# A helical minibinder against the hydrogenase maturation peptidase HycI

A histidine on a target helix sits within reach of two binder helices at once. Around it lie valine and isoleucine side chains, a lysine, several acidic residues and a loop with exposed backbone. The site belongs to the hydrogenase maturation peptidase HycI from unclassified Candidatus Omnitrophota, and the sequence shown may be one domain of the protein.

Target sequence: MSNLLTAEIDDLLKPAAALTVIICVGNTLRSDDGVGPYIASYLSNSKLLAVIDAGYNPENFIGEAAGLKPGRIVIIDAADFGGKAGEVKVINEGDIPGASLSTHAIPLKVIYHILKEDTASEIKFIGIQPKEVRHGECLSPEVRAAADKIITKIKKEFTDA

Starting binder, 77 residues: SEFEKLLEETKKSKSVDELRKLFYETIKAYKKVHFPDKIIKIIFKLMKLIRKAIKNGEYALTKELLILLIQVMIKNQ

The predicted pose of the binder on its target:
Amino acid sequence: MSNLLTAEIDDLLKPAAALTVIICVGNTLRSDDGVGPYIASYLSNSKLLAVIDAGYNPENFIGEAAGLKPGRIVIIDAADFGGKAGEVKVINEGDIPGASLSTHAIPLKVIYHILKEDTASEIKFIGIQPKEVRHGECLSPEVRAAADKIITKIKKEFTDA
Amino acid sequence: SEFEKLLEETKKSKSVDELRKLFYETIKAYKKVHFPDKIIKIIFKLMKLIRKAIKNGEYALTKELLILLIQVMIKNQ
Repeated sequence: MSNLLTAEIDDLLKPAAALTVIICVGNTLRSDDGVGPYIASYLSNSKLLAVIDAGYNPENFIGEAAGLKPGRIVIIDAADFGGKAGEVKVINEGDIPGASLSTHAIPLKVIYHILKEDTASEIKFIGIQPKEVRHGECLSPEVRAAADKIITKIKKEFTDA
Repeated sequence: SEFEKLLEETKKSKSVDELRKLFYETIKAYKKVHFPDKIIKIIFKLMKLIRKAIKNGEYALTKELLILLIQVMIKNQ
């Protein structure tokens, strides 16, 4: 099931002892590359959750994320890891794309290295496998379904947190 | 371009000493090109990380960071 959340993903989307910062990355004008901002648009901050809609300029939000002194930073973006459309995966450090995506001026691996230097936070990437990344404003059904599961999980887990 | 040549040489590098030399050549090439202010901030952060990795003798990290630095320069010049 391409939309099924693994236990590893579920663990990242529920409260920890310290603040979780979720950085949502993407470009709403590039079809499935808009999945990060789509997720951010349905979420609100709480005591244990801060959501940053970074768009396609996550480098502009490194200082904000670090300044919150989170225990954990979770970066959510579309990522081509060879999965089925809408598949969700934790991306290991070595597998974080070194080249920027078509819409990103700064590769996410650069963002990772700067955050790792600037914080004591655990840093994790959640990738959502896109179906298409052409010019367009809508998520594919598969990617939207994955995004909606993530939104529902976060809302359920962080309701009073 | 000069950055594209440096990228290929960096990918072929096999030692921290070679990477140090390529890092200094990359800094020289950087000085010849104008970048947007926000890109300059990222470049300086990467340069700081590279200097630290070189000082610590961390070959794999130095190589990865230098490749990333050059890629940022190629994308944003």

All structures and binding outcomes here are computed, not measured. Each step makes one or more swaps in the parent, meaning the best design so far, and is compared with it. The starting binder meets the target through helices 3 and 4, which converge on that histidine, H113.

## Helix 4 along the target surface

Step 1. If the binder undergoes L68W, its complex with the target is predicted to form far less readily. In the parent, L68 of helix 4 packs against the target's K109 and V110. With tryptophan there, no reliable binding arrangement emerges, so new contacts cannot be assigned. The indole ring is probably too large for the space leucine fills. The starting design remains the parent.

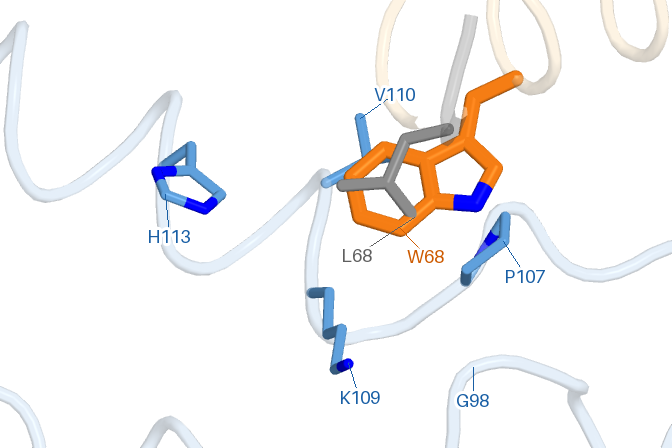
L68W near target G98, P107, K109, V110 and H113, with the old side chain gray, the new one orange and target residues blue. In every panel, a dashed line is a polar contact in that particular model; only those that persist from model to model count as bonds in the text.

Step 2. E64F/Q71M/K75I, applied to helix 4, is expected to yield a much looser binder. The parent's E64 rests against target K109 and hydrogen-bonds to H113, while K75 hydrogen-bonds to the backbone of target H104 and lies against A105. Q71 has no persistent partner. Neither phenylalanine nor isoleucine can supply those side-chain hydrogen bonds, which may explain why the variant cannot be placed with confidence. The swaps cannot be judged separately, and none is kept.

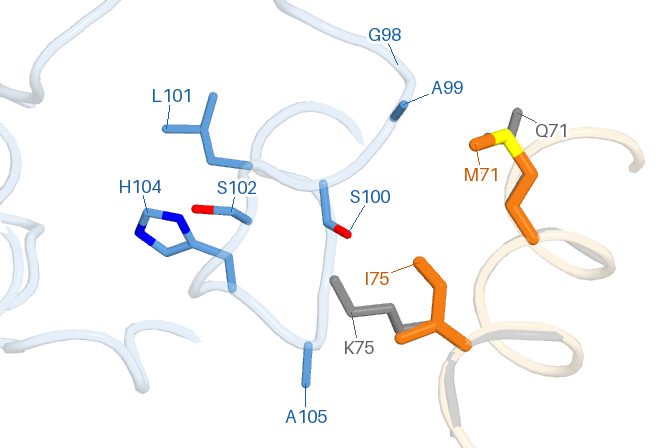
K75I and Q71M, laid onto the parent's pose, beside target G98 to S102, H104 and A105.

Step 3. Given L68F, predicted binding drops sharply. Phenylalanine is smaller than tryptophan, yet it too leaves the complex without a dependable model. Since both aromatic rings fare badly, the surface at target K109 and V110 appears to need the size and shape of leucine as well as its hydrophobicity. L68 stays.

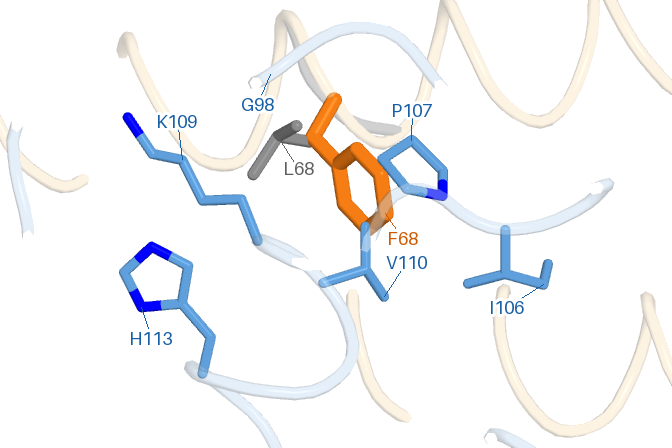
L68F, laid onto the parent's pose, near target G98, I106, P107, K109, V110 and H113.

Step 4. Checked in silico, L65N looks like a major downgrade. The binder's L65 packs against target H113, whereas asparagine only grazes it. A polar amide could in principle hydrogen-bond to histidine, but no such bond appears, and the likely cost is the loss of nonpolar cover for the ring. The swap is discarded.

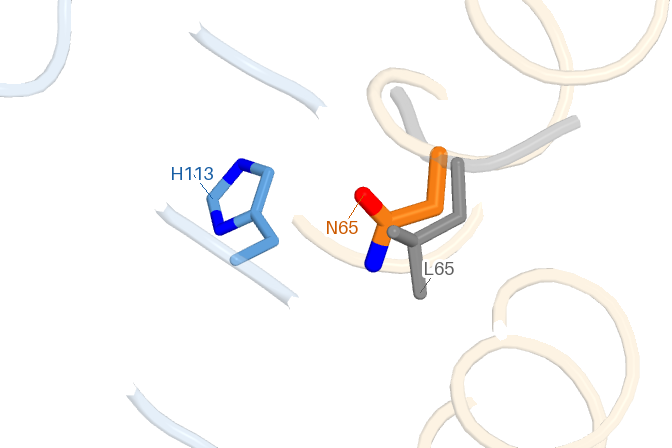
L65N beside target H113.

## The acidic residues and the target loop

Step 5. When introduced into the binder, K38R/K45E/K75E impairs predicted binding. On helix 3, R38 keeps the lysine's salt bridge to target E59 but loses its hydrogen bond to N57. E45 still lies against target I114, but a salt bridge to D118 gives way to a close approach of like charges. On helix 4, E75 leaves target H104 and A105 and merely brushes T103.

Binder I42 also loses its packing on target I106, and binder N76 its hydrogen bond to the A105 backbone. The two charge reversals are plausible causes, although neither is isolated. The parent is unchanged.

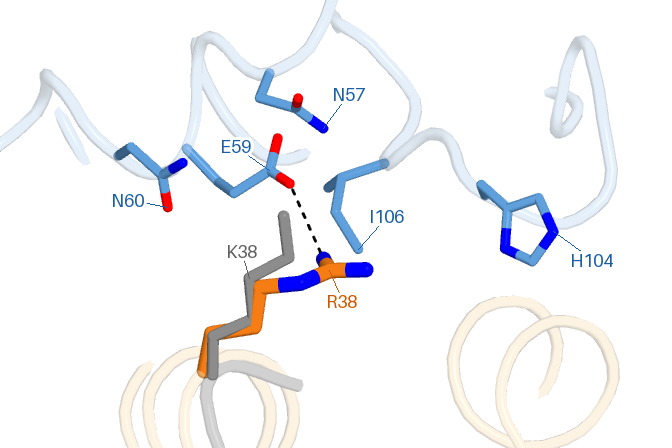
K38R near target N57, E59, N60, H104 and I106.

Step 6. With K45R, the complex is predicted to form more readily. Arginine does what lysine did, packing on target I114 and forming a salt bridge with D118, and binder K38 now also packs against target E59. The partners at position 45 are the same, so the explanation is tentative: the longer, flat-tipped side chain may reach the carboxylate with better geometry. This variant becomes the parent.

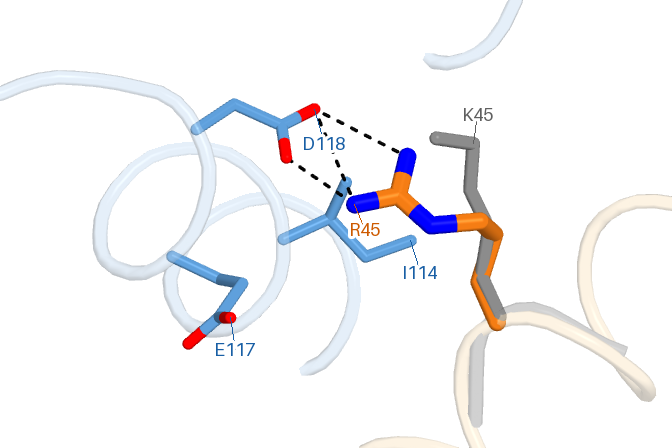
K45R beside target I114, E117 and D118.

Step 7. R45E/V72A/K75L is expected to yield a far looser binder. The parent uses R45 at target I114 and D118, V72 against I106, and K75 at the H104 backbone. The variant has no trustworthy docked structure. By chemistry alone, it puts an acid opposite an acid, trims a hydrophobic contact and removes a hydrogen-bond donor, and any of these could contribute. The K45R design continues as the parent.

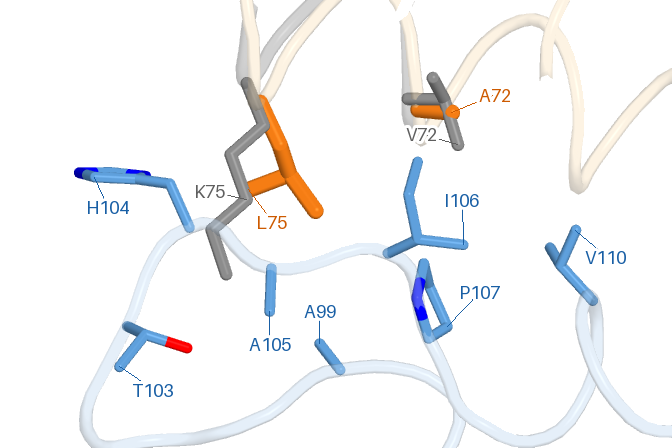
K75L and V72A near target A99, T103 to P107 and V110.

Step 8. Given K38R/Q71M/K75R, predicted binding rises. The clearest change is at binder position 75, where arginine trades the hydrogen bond to the target's H104 backbone for one to the G98 backbone and packs against A99 and P107. Its broad guanidinium group can both donate hydrogen bonds and lie against nonpolar atoms, which suits this loop.

R38 retains the salt bridge to target E59 but gives up the packing on it and the hydrogen bond to N57. M71, like the glutamine before it, makes only glancing contact with target G98. The new contacts suggest R75 as the source of the gain without proving it. All three swaps enter the new parent.

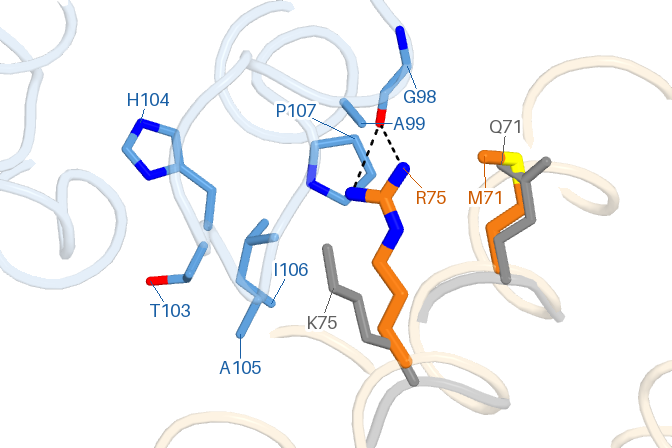
K75R and Q71M near target G98, A99 and T103 to P107.

## Helix 1 and the start of helix 3

Step 9. In silico, K5I/L6Y/P36E looks like a wash. Binder positions 5 and 6 lie in helix 1, and position 36 is in the loop before helix 3. None holds a steady contact with the target before or after, which fits the level result. The swaps are not kept.

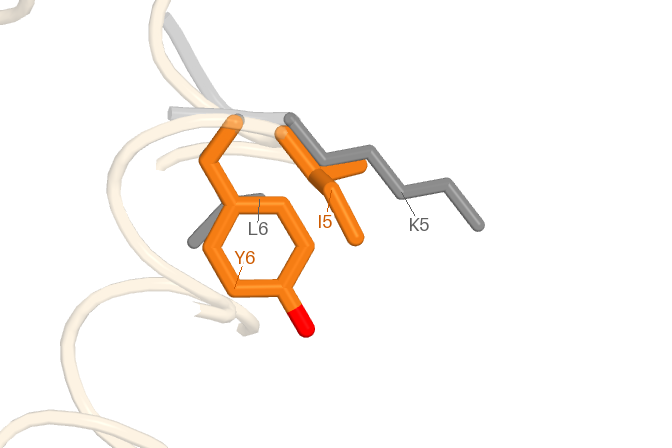
K5I and L6Y, with no target residue close enough to draw.

Step 10. Introduced alone, P36E has essentially no effect on predicted binding. Neither proline nor glutamate engages the target, and the binder's loop seems to tolerate both the added charge and the freer backbone. P36 stays.

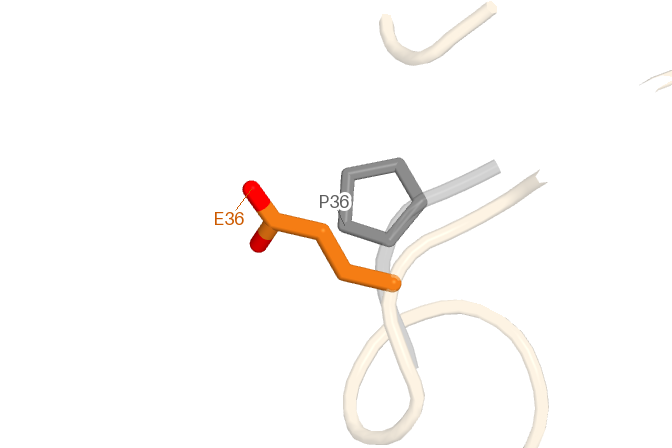
P36E, with no target residue close enough to draw.

Step 11. If the binder undergoes I40T, the complex is predicted to form about as readily. Although its helix 3 neighbor I39 packs on target I106, position 40 has no lasting target contact as either residue, so the added polarity presumably misses the interface. The parent stands.

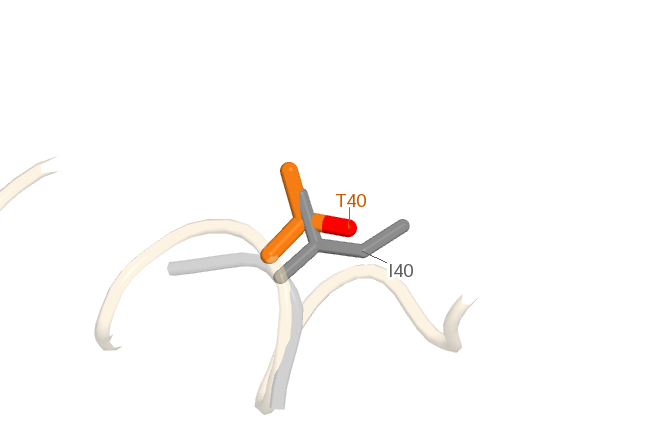
I40T, with no target residue close enough to draw.

Step 12. D37P yields a binder computed to be roughly equivalent to the parent. Neither side chain settles against the target. Proline usually disrupts a helix, but this position is at the beginning of helix 3, where it is more easily accommodated. D37 is retained.

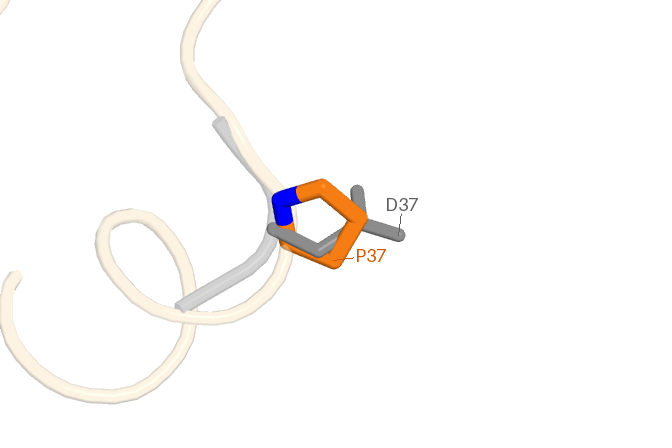
D37P, with no target residue close enough to draw.

## Across helices 3 and 4

Step 13. Given L49I/K52Q/R75A, predicted binding drops. On helix 3, L49 packs on target H113 and E117, while I49 keeps E117 but shifts from H113 to I114. Neutral Q52 loses the lysine's salt bridge to E117. On helix 4, A75 retains none of the arginine's contacts with target G98, A99 and P107.

As in step 5, binder I42 parts from target I106, and binder N76 from the A105 backbone. Both variants lack a long basic side chain at position 75, hinting that it steadies this end of the interface. No swap is carried forward.

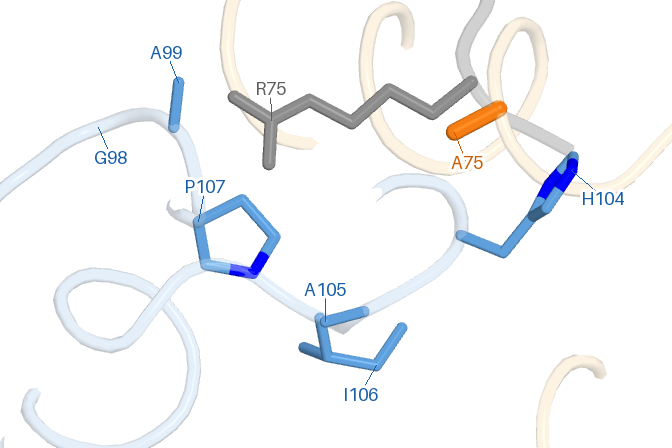
R75A near target G98, A99 and H104 to P107.

Step 14. Checked in silico, K52Y/L65N/V72Y looks like a severe downgrade. The swaps replace the binder's salt bridge to target E117 and the side chains packing on H113 and I106, and the resulting complex cannot be modelled with confidence. L65N was already very costly alone, so little can be concluded about either tyrosine. The parent is kept.

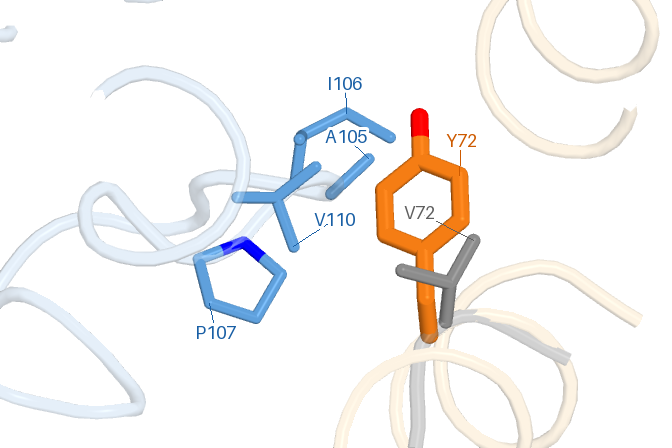
V72Y, laid onto the parent's pose, near target A105, I106, P107 and V110.

Step 15. When introduced into the binder, H34T leaves predicted binding about the same. This position in the loop before helix 3 has no regular target partner as histidine or threonine, so there is no evident interaction to gain or lose. H34 stays.

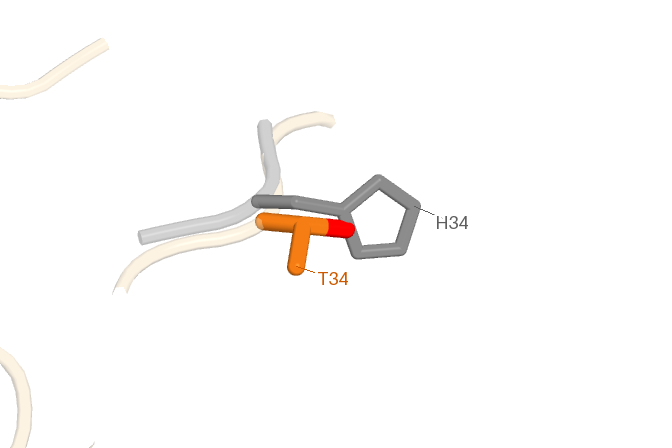
H34T, with no target residue close enough to draw.

Step 16. With I39R/L46F/L49Y on helix 3, the complex is predicted to form far less readily. R39 keeps the packing on target I106 and adds a salt bridge to E59. F46 extends from target V110 to H113 and I114 as well. Y49 keeps E117 but loses H113, and binder R75 no longer packs on target P107.

The contacts alone do not explain so large a loss, since new ones appear. One possibility is that the bulkier side chains disturb the fit of the two helices. The variant is set aside.

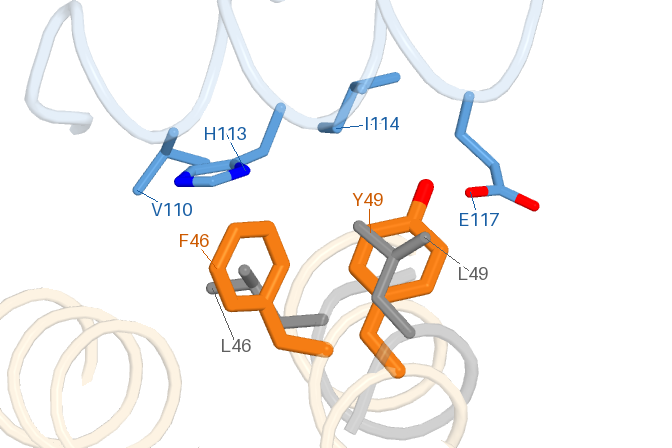
L49Y and L46F beside target V110, H113, I114 and E117.

## The interface as a whole

The best design is that of step 8, carrying K38R/K45R/Q71M/K75R. It is predicted to bind far better than the starting design, and its interface is modelled with confidence.

Final binder: SEFEKLLEETKKSKSVDELRKLFYETIKAYKKVHFPDRIIKIIFRLMKLIRKAIKNGEYALTKELLILLIMVMIRNQ

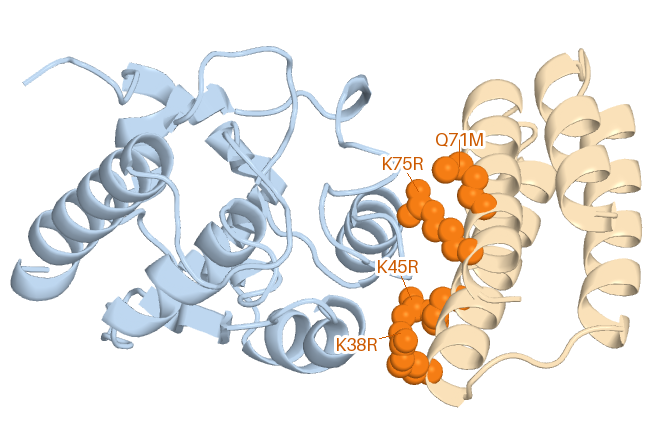
The final complex, with the target pale blue, the binder pale orange and side chains that differ from the start as orange spheres.

The predictions favor a center of medium-sized aliphatic side chains. Binder I39, I42 and V72 meet target I106, L46 and L68 meet V110, and L49 and L65 flank H113. The clearest evidence is for leucine at 68, where both aromatic replacements fare badly, and at 65, where asparagine does.

Around this center, the models favor basic binder residues facing the target's acids: R38 at E59, R45 at D118 and K52 at E117. Arginine outperforms lysine at 45 in a direct comparison. Binder E64 complements target K109 and hydrogen-bonds to H113. At the target loop, the favored design has R75 bonding to the G98 backbone and lying against A99 and P107, with N76 bonding to the A105 backbone.

The predictions argue against aromatic bulk in the center and a polar residue at 65. From combined swaps only, they also discourage an acid at 45 and a nonbasic residue at 75. The swaps tried at binder positions 5, 6, 34, 36, 37 and 40 make little computed difference.